The target is a HEAT repeat domain-containing protein from Prevotellaceae.

Target sequence: MSTNIKKKRLLDIAILCEQDGDTCQAASLYGDILMAESPTTIKQILNSPNDNTILNQAYQGLLRMAASKDECTWEMASQILGDLRAMFG

Starting nanobody, numbered sequentially along the chain: EVQLVESGGGLVQAGGSLRLSCAASGRTVSDLSVGWFRQAPGKERTFVARIFRILGQTYYADSVKGRFTISRDNAKNTVYLQMNSLKPEDTAIYYCAASLPVPGQPPKQYWGQGTQVTVSS

This is the structural model for those sequences.
Amino acid sequence: MSTNIKKKRLLDIAILCEQDGDTCQAASLYGDILMAESPTTIKQILNSPNDNTILNQAYQGLLRMAASKDECTWEMASQILGDLRAMFG
Amino acid sequence: EVQLVESGGGLVQAGGSLRLSCAASGRTVSDLSVGWFRQAPGKERTFVARIFRILGQTYYADSVKGRFTISRDNAKNTVYLQMNSLKPEDTAIYYCAASLPVPGQPPKQYWGQGTQVTVSS
Repeated sequence: MSTNIKKKRLLDIAILCEQDGDTCQAASLYGDILMAESPTTIKQILNSPNDNTILNQAYQGLLRMAASKDECTWEMASQILGDLRAMFG
Repeated sequence: EVQLVESGGGLVQAGGSLRLSCAASGRTVSDLSVGWFRQAPGKERTFVARIFRILGQTYYADSVKGRFTISRDNAKNTVYLQMNSLKPEDTAIYYCAASLPVPGQPPKQYWGQGTQVTVSS
């Protein structure tokens, strides 16, 4: 299965998980989409968050999940965001 | 202050296995979110795996799913990375990183010194 098809399927599943209230799983799936990318691509996404690409939608999903009041969800999302940034240092 | 010491690195043939250890001090490992990163020569540091504080949930980079397992032993205050089916592209310095999650604050990570893993073909 090609990388773009896999990412689109993960994005669709993540959105459904978020809609169903399974937000900790949604955060994990949004993270999966981004963590497969090179650090150069991640840097571009962090610098241009308004694009309507699969990667930007996953990033916006993590931002929504980091604002969650559910402890599993905010911890997973905020730590994944932190890990994405740690790849540049 | 959290201190982390990695161990267990070495030279192994492709298809082999290694177990890395990250021994924590200064805090109980069950209070920490602990992850592994790796950096191959001439490349950027990349994420490998994390075990989260709450519920012990685990998270893996796509390139290691099904081959690597992260776990926690609270009695030994240690996090392990079991690496099976090793490939030459797994060759890197592996770093343990831990954070103490605090709601409403960005995570701050404490880093170990790294341990070398070399996988020969």

All structures and binding outcomes here come from computation, not from experiment.

## Trial 1

Problem: In the starting binder, S33 (CDR1) grazes target E75 and Q79, F52 (CDR2) rests on target E75, M76 and Q79, and P103 (CDR3) lies against target W74. What do S33→D, F52→L and P103→L do together?

Solution: Computed binding goes down sharply, with no reliable model of the complex. D33 may be repelled by target E75, but no substitution can be singled out.

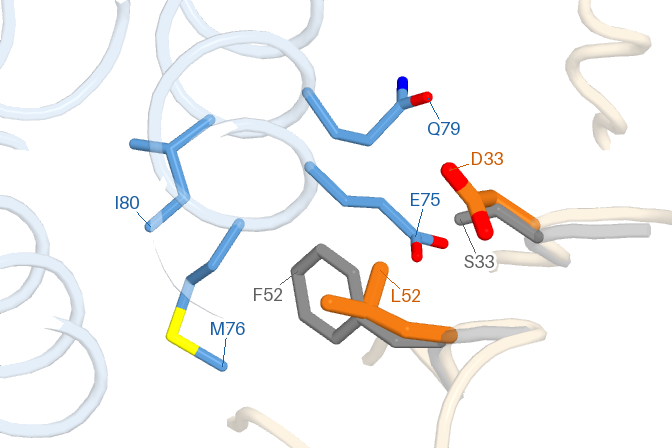
F52→L and S33→D overlaid on the earlier pose, with old side chains gray, new ones orange, and target E75, M76 and Q79 blue. Only one of the repeated predictions is pictured each time, with dashes for its possible hydrogen bonds; the text goes by what most predictions agree on, which may be fewer bonds.

## Trial 2

Problem: Binder P101 (CDR3) contacts target W74 and E75, while binder P103 shares W74 and S33 makes only light contact. How do S33→A, P101→N and P103→G fare?

Solution: Predicted binding is far weaker, and the binder's placement is uncertain. Removing two rigid prolines may loosen the loop that covers W74.

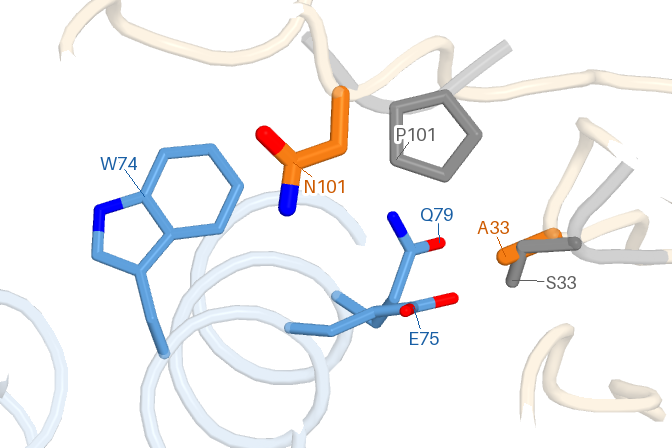
P101→N and S33→A near target W74, E75 and Q79.

## Trial 3

Problem: What follows from S33→L, at the fringe of target E75 and Q79, plus P101→K, against target W74 and E75?

Solution: The pair is expected to hurt badly. No trustworthy pose emerges, so contacts cannot explain the loss.

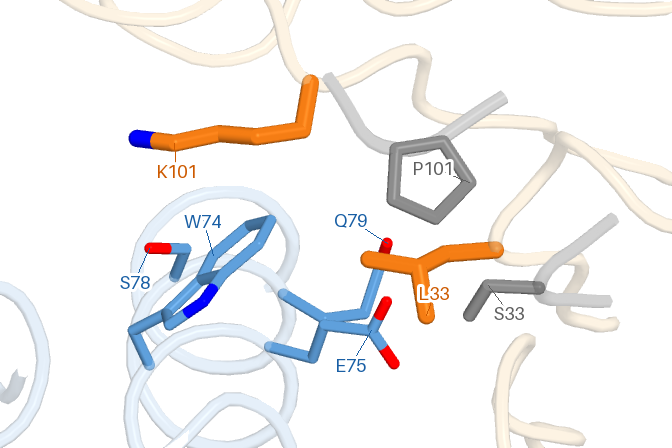
P101→K and S33→L beside target W74, E75, S78 and Q79.

## Trial 4

Problem: Binder Y59 (CDR2) nestles against target S28, G31, D32, M35 and I80, hydrogen-bonding to D32 and the backbone of G31 and D32. What does Y59→F do?

Solution: It is predicted to be neutral, and the start remains the running best. F59 loses the hydrogen bonds and the D32 contact but keeps the other packing, suggesting that the ring matters more than the hydroxyl.

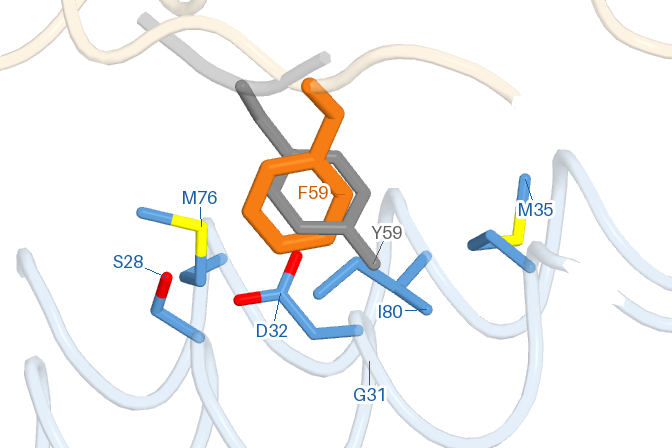
Y59→F among target S28, G31, D32, M35 and I80.

## Trial 5

Problem: Binder R53 (CDR2) forms salt bridges with target E71 and E75. Binder S33 grazes E75, and P101 lies against it. What comes of S33→R, R53→A and P101→R?

Solution: They are predicted to destabilize the complex greatly, leaving no dependable pose. Alanine cannot form salt bridges, and arginines placed elsewhere apparently do not compensate.

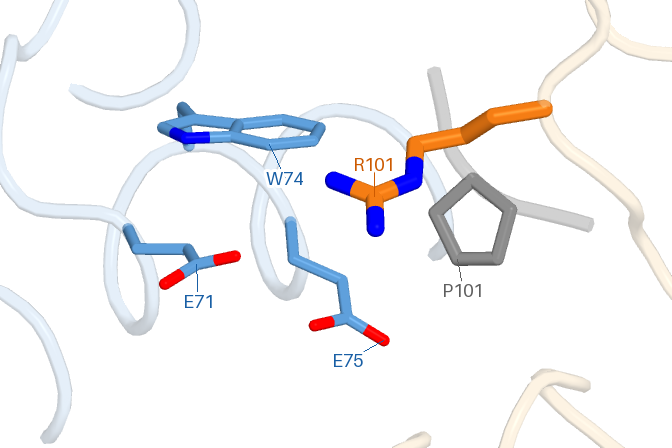
P101→R overlaid on the earlier pose, with target E71, W74 and E75.

## Trial 6

Problem: S33→T alters a light contact with target E75 and Q79, and R53→L replaces the partner of target E71 and E75. What is the result?

Solution: Computed binding goes far down. The pose is unresolved, though losing a positive charge beside two glutamates is a plausible cause.

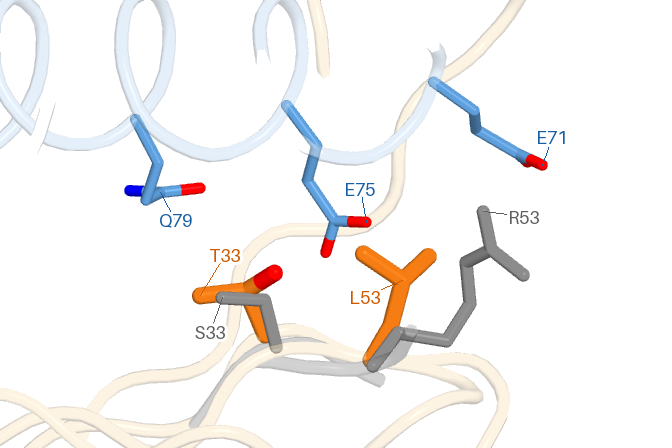
R53→L and S33→T overlaid on the earlier pose, with target E71, E75 and Q79.

## Trial 7

Problem: Binder R50 (CDR2) lies along target Q79 and forms a salt bridge with target D83. How does R50→T fare alongside Y59→F, by target M35, and P101→V, by target W74?

Solution: The set is predicted to be strongly deleterious and yields no reliable structure. Since Y59→F alone is neutral, suspicion falls on the other two substitutions.

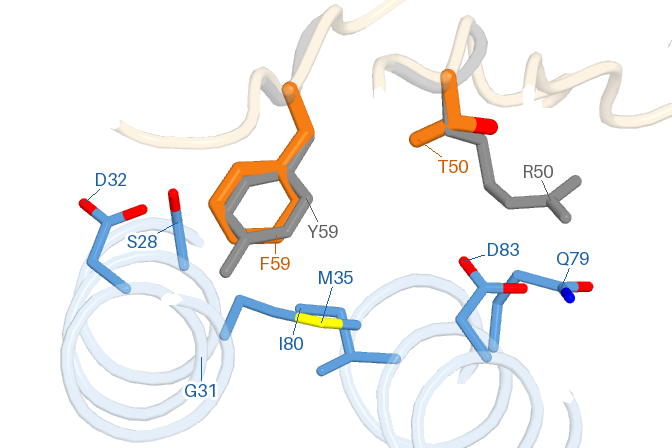
Y59→F and R50→T overlaid on the earlier pose, with target D32, M35, Q79 and D83.

## Trial 8

Problem: Binder R50 pairs with target D83, R53 pairs with target E71 and E75, and Y59 covers target M35 and I80. What do R50→H, R53→K and Y59→S do?

Solution: Predicted binding is much weaker, with no settled pose. Lysine keeps its charge, but histidine is mostly uncharged and serine lacks a ring, so several contacts may suffer at once.

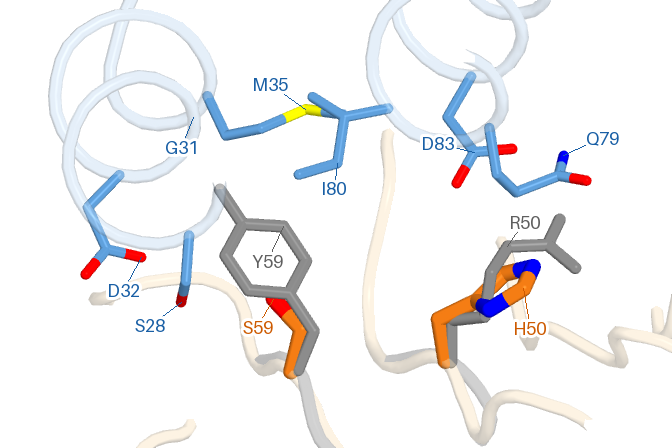
Y59→S and R50→H overlaid on the earlier pose, with target M35, Q79, I80 and D83.

## Trial 9

Problem: Binder I54 (CDR2) touches target E71, C72 and E75. What happens when I54→M joins S33→H, near target Q79, and Y59→D, against target D32 and M35?

Solution: The trio is expected to hurt severely. No credible pose results, but an aspartate facing target D32 could bring charge repulsion.

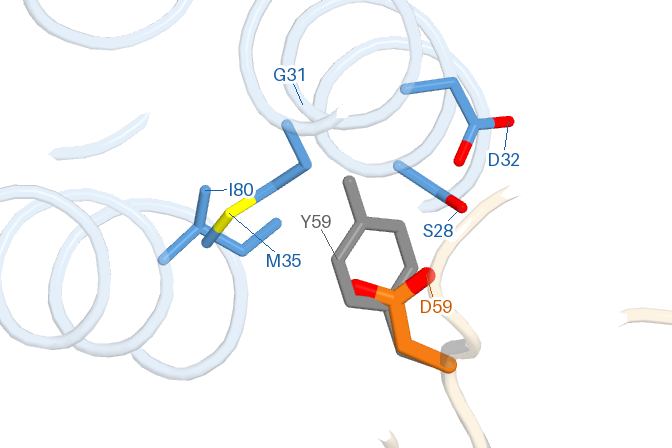
Y59→D overlaid on the earlier pose, with target D32, M35 and I80.

## Trial 10

Problem: How do S33→N, at the edge of target E75 and Q79, and P101→K, on target W74 and E75, affect the binder?

Solution: Computed binding goes down steeply, and the binder cannot be placed with confidence. Proline may shape CDR3 for W74, although its loss is not tested alone.

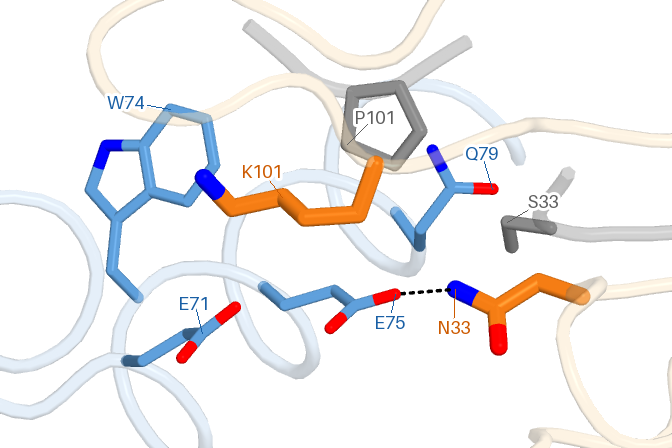
P101→K and S33→N near target E71, W74, E75 and Q79.

## Trial 11

Problem: Binder I54 sits against target E71, C72 and E75. What does I54→S do by itself?

Solution: It is predicted to be beneficial and becomes part of the running best. S54 still touches E71 and hydrogen-bonds to E75 through both side chain and backbone. Binder F37 gains contact with target M87, and binder L55 with target C72. A small hydrogen-bond donor probably suits this acidic patch better than a branched hydrocarbon.

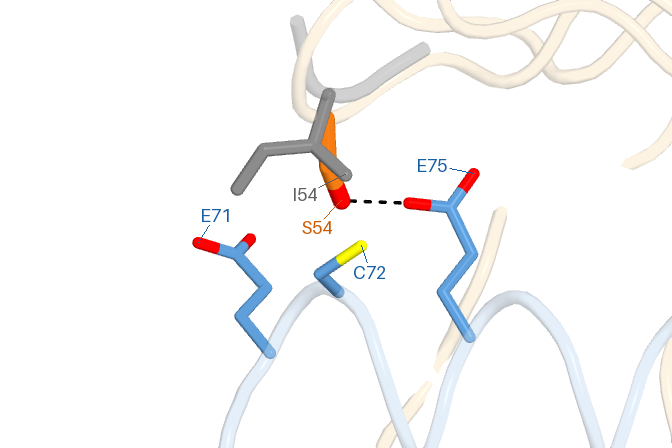
I54→S beside target E71, C72 and E75.

## Trial 12

Problem: Binder F52 rests on target E75, M76 and Q79, and binder S99 (CDR3) hydrogen-bonds to Q79. What do F52→W and S99→G do to the running best?

Solution: Together they are predicted to destabilize the complex markedly, with no reliable pose. Tryptophan may be too bulky, or glycine may cost a useful hydrogen bond.

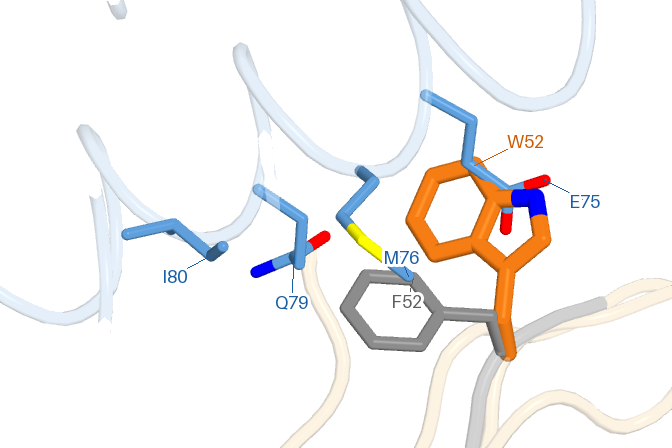
F52→W overlaid on the earlier pose, with target E75, M76, Q79 and I80.

## Trial 13

Problem: In CDR3, binder V102 brushes target W74 and Q109 hydrogen-bonds to target D83. How do V102→T and Q109→Y fare together with F52→L, on target E75, M76 and Q79?

Solution: Predicted binding is stronger, and all three carry forward. L52 and T102 keep their predecessors' contacts. Y109 lies against target G82, D83 and A86, hydrogen-bonding to D83 and the backbone of Q79 and D83. Binder S33 and R50 gain hydrogen bonds to Q79, while binder Q57 and Y59 shed some contacts. Tyrosine's broader reach could explain the gain, but its effect is not isolated.

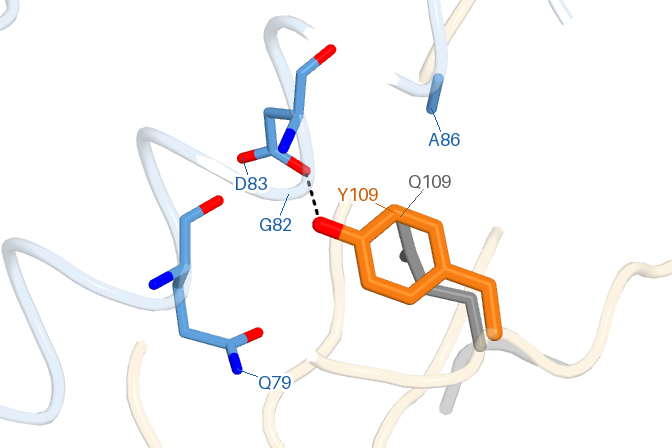
Q109→Y with target Q79, G82, D83 and A86.

## Trial 14

Problem: Binder L55 (CDR2) touches target C72, while binder K108 (CDR3) has no lasting target contact. What follows from L55→K and K108→P?

Solution: Computed binding goes up, and both join the running best. Neither new residue touches the target consistently. Binder Y59 shifts its hydrogen bonding from target Q79, I80 and D83 toward the G31 and D32 backbone, and regains target S28. The contacts give no clear cause, though lysine might complement the acidic surface or proline might stiffen CDR3.

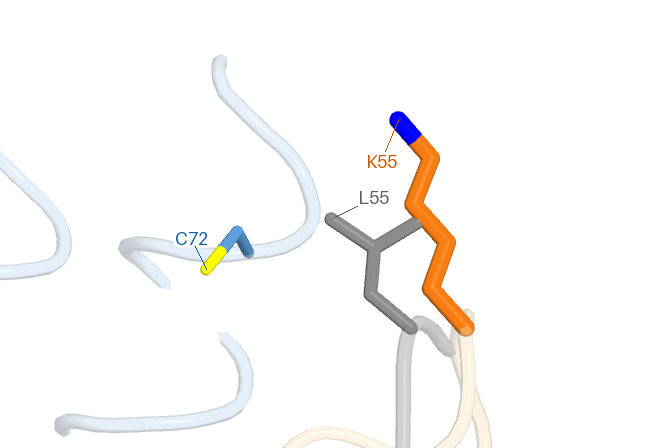
L55→K near target C72.

## Trial 15

Problem: Binder Y59 now contacts target S28, M35, M76 and I80 and hydrogen-bonds to G31 and D32. The backbone of binder T102 hydrogen-bonds to target S78. What do Y59→V and T102→V do?

Solution: They are predicted to be highly deleterious. V102 keeps the backbone bond, whereas V59 merely grazes M76, making position 59 the likelier cause.

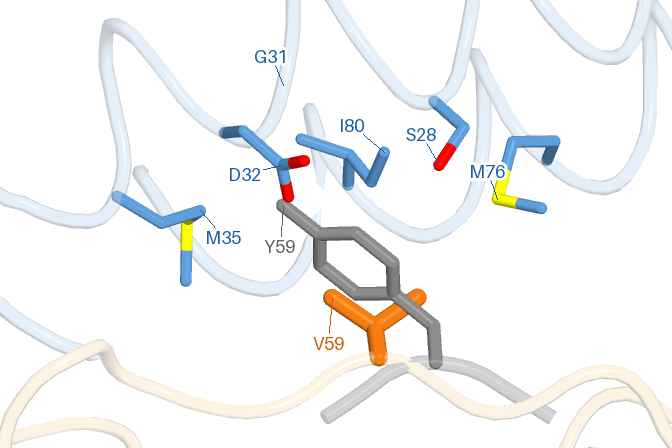
Y59→V among target S28, D32, M35, M76 and I80.

## Trial 16

Problem: What if Y59→V alone replaces the ring lying on target S28, M35, M76 and I80?

Solution: Predicted binding is far weaker than for the running best, so this substitution is enough to cause a large loss. V59 only skims M76 and is probably too short to span the patch.

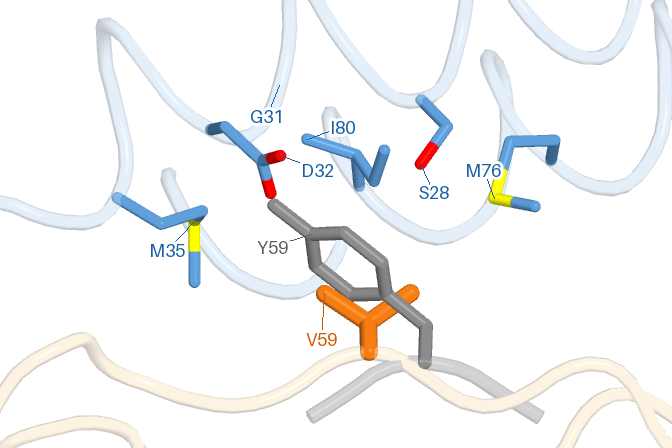
Y59→V with target G31, D32, M35, M76 and I80.

## Trial 17

Problem: Binder Y59 offers a ring to target M35 and I80 and a hydroxyl to target D32. How does Y59→S fare?

Solution: Computed binding goes down heavily. S59 makes no steady contact, and binder K65 loses a salt bridge to target D32. Binder S54 and Q57 also lose contact with target E71 and C72, respectively. A hydroxyl without the ring's reach appears insufficient.

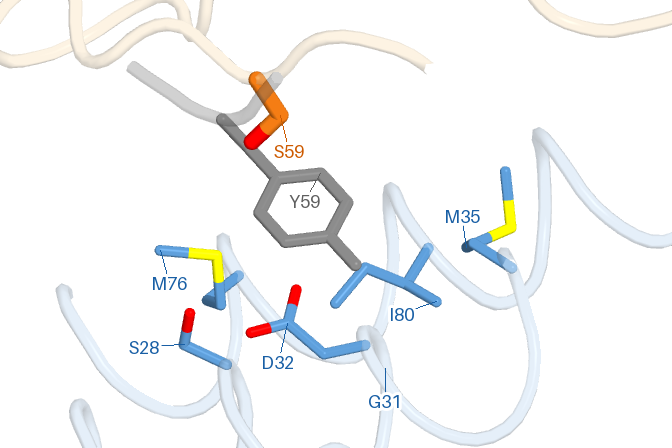
Y59→S with target S28, D32, M35, M76 and I80.

## What this target wants

The overall best design comes from trial 14 and carries F52→L, I54→S, L55→K, V102→T, K108→P and Q109→Y. Its predicted binding is far stronger than the start's, with a confidently modelled interface.

Final sequence: EVQLVESGGGLVQAGGSLRLSCAASGRTVSDLSVGWFRQAPGKERTFVARILRSKGQTYYADSVKGRFTISRDNAKNTVYLQMNSLKPEDTAIYYCAASLPTPGQPPPYYWGQGTQVTVSS

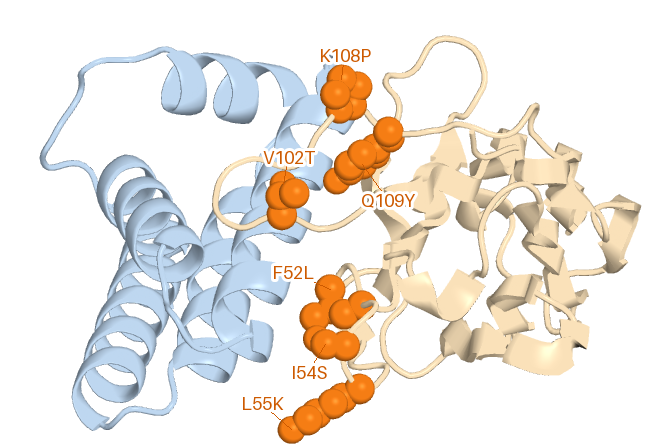
The final complex, with the target pale blue, the binder pale orange and side chains that differ from the start as orange spheres.

The predictions favor an aromatic ring at binder position 59, against target M35 and I80, and a small hydrogen-bond donor at 54, beside target E75. Single substitutions support both preferences.

On weaker evidence from combined substitutions, they favor arginine at binder 50 for target D83, arginine at 53 for target E71 and E75, and prolines at 101 and 103 against target W74. Leucine at binder 52, lysine at 55, proline at 108 and tyrosine at 109 each belong to a favorable set. Binder framework residues F37, F47 and W111, all untested, supply aromatic packing across target M35, D83, A86 and M87.

The predictions argue against small residues at binder 59, and against sets that remove the arginines at 50 and 53, replace the prolines at 101 and 103, or pair W52 with G99. Every set that alters binder S33 also fares badly, so keeping that serine is prudent, although its own contribution is unknown.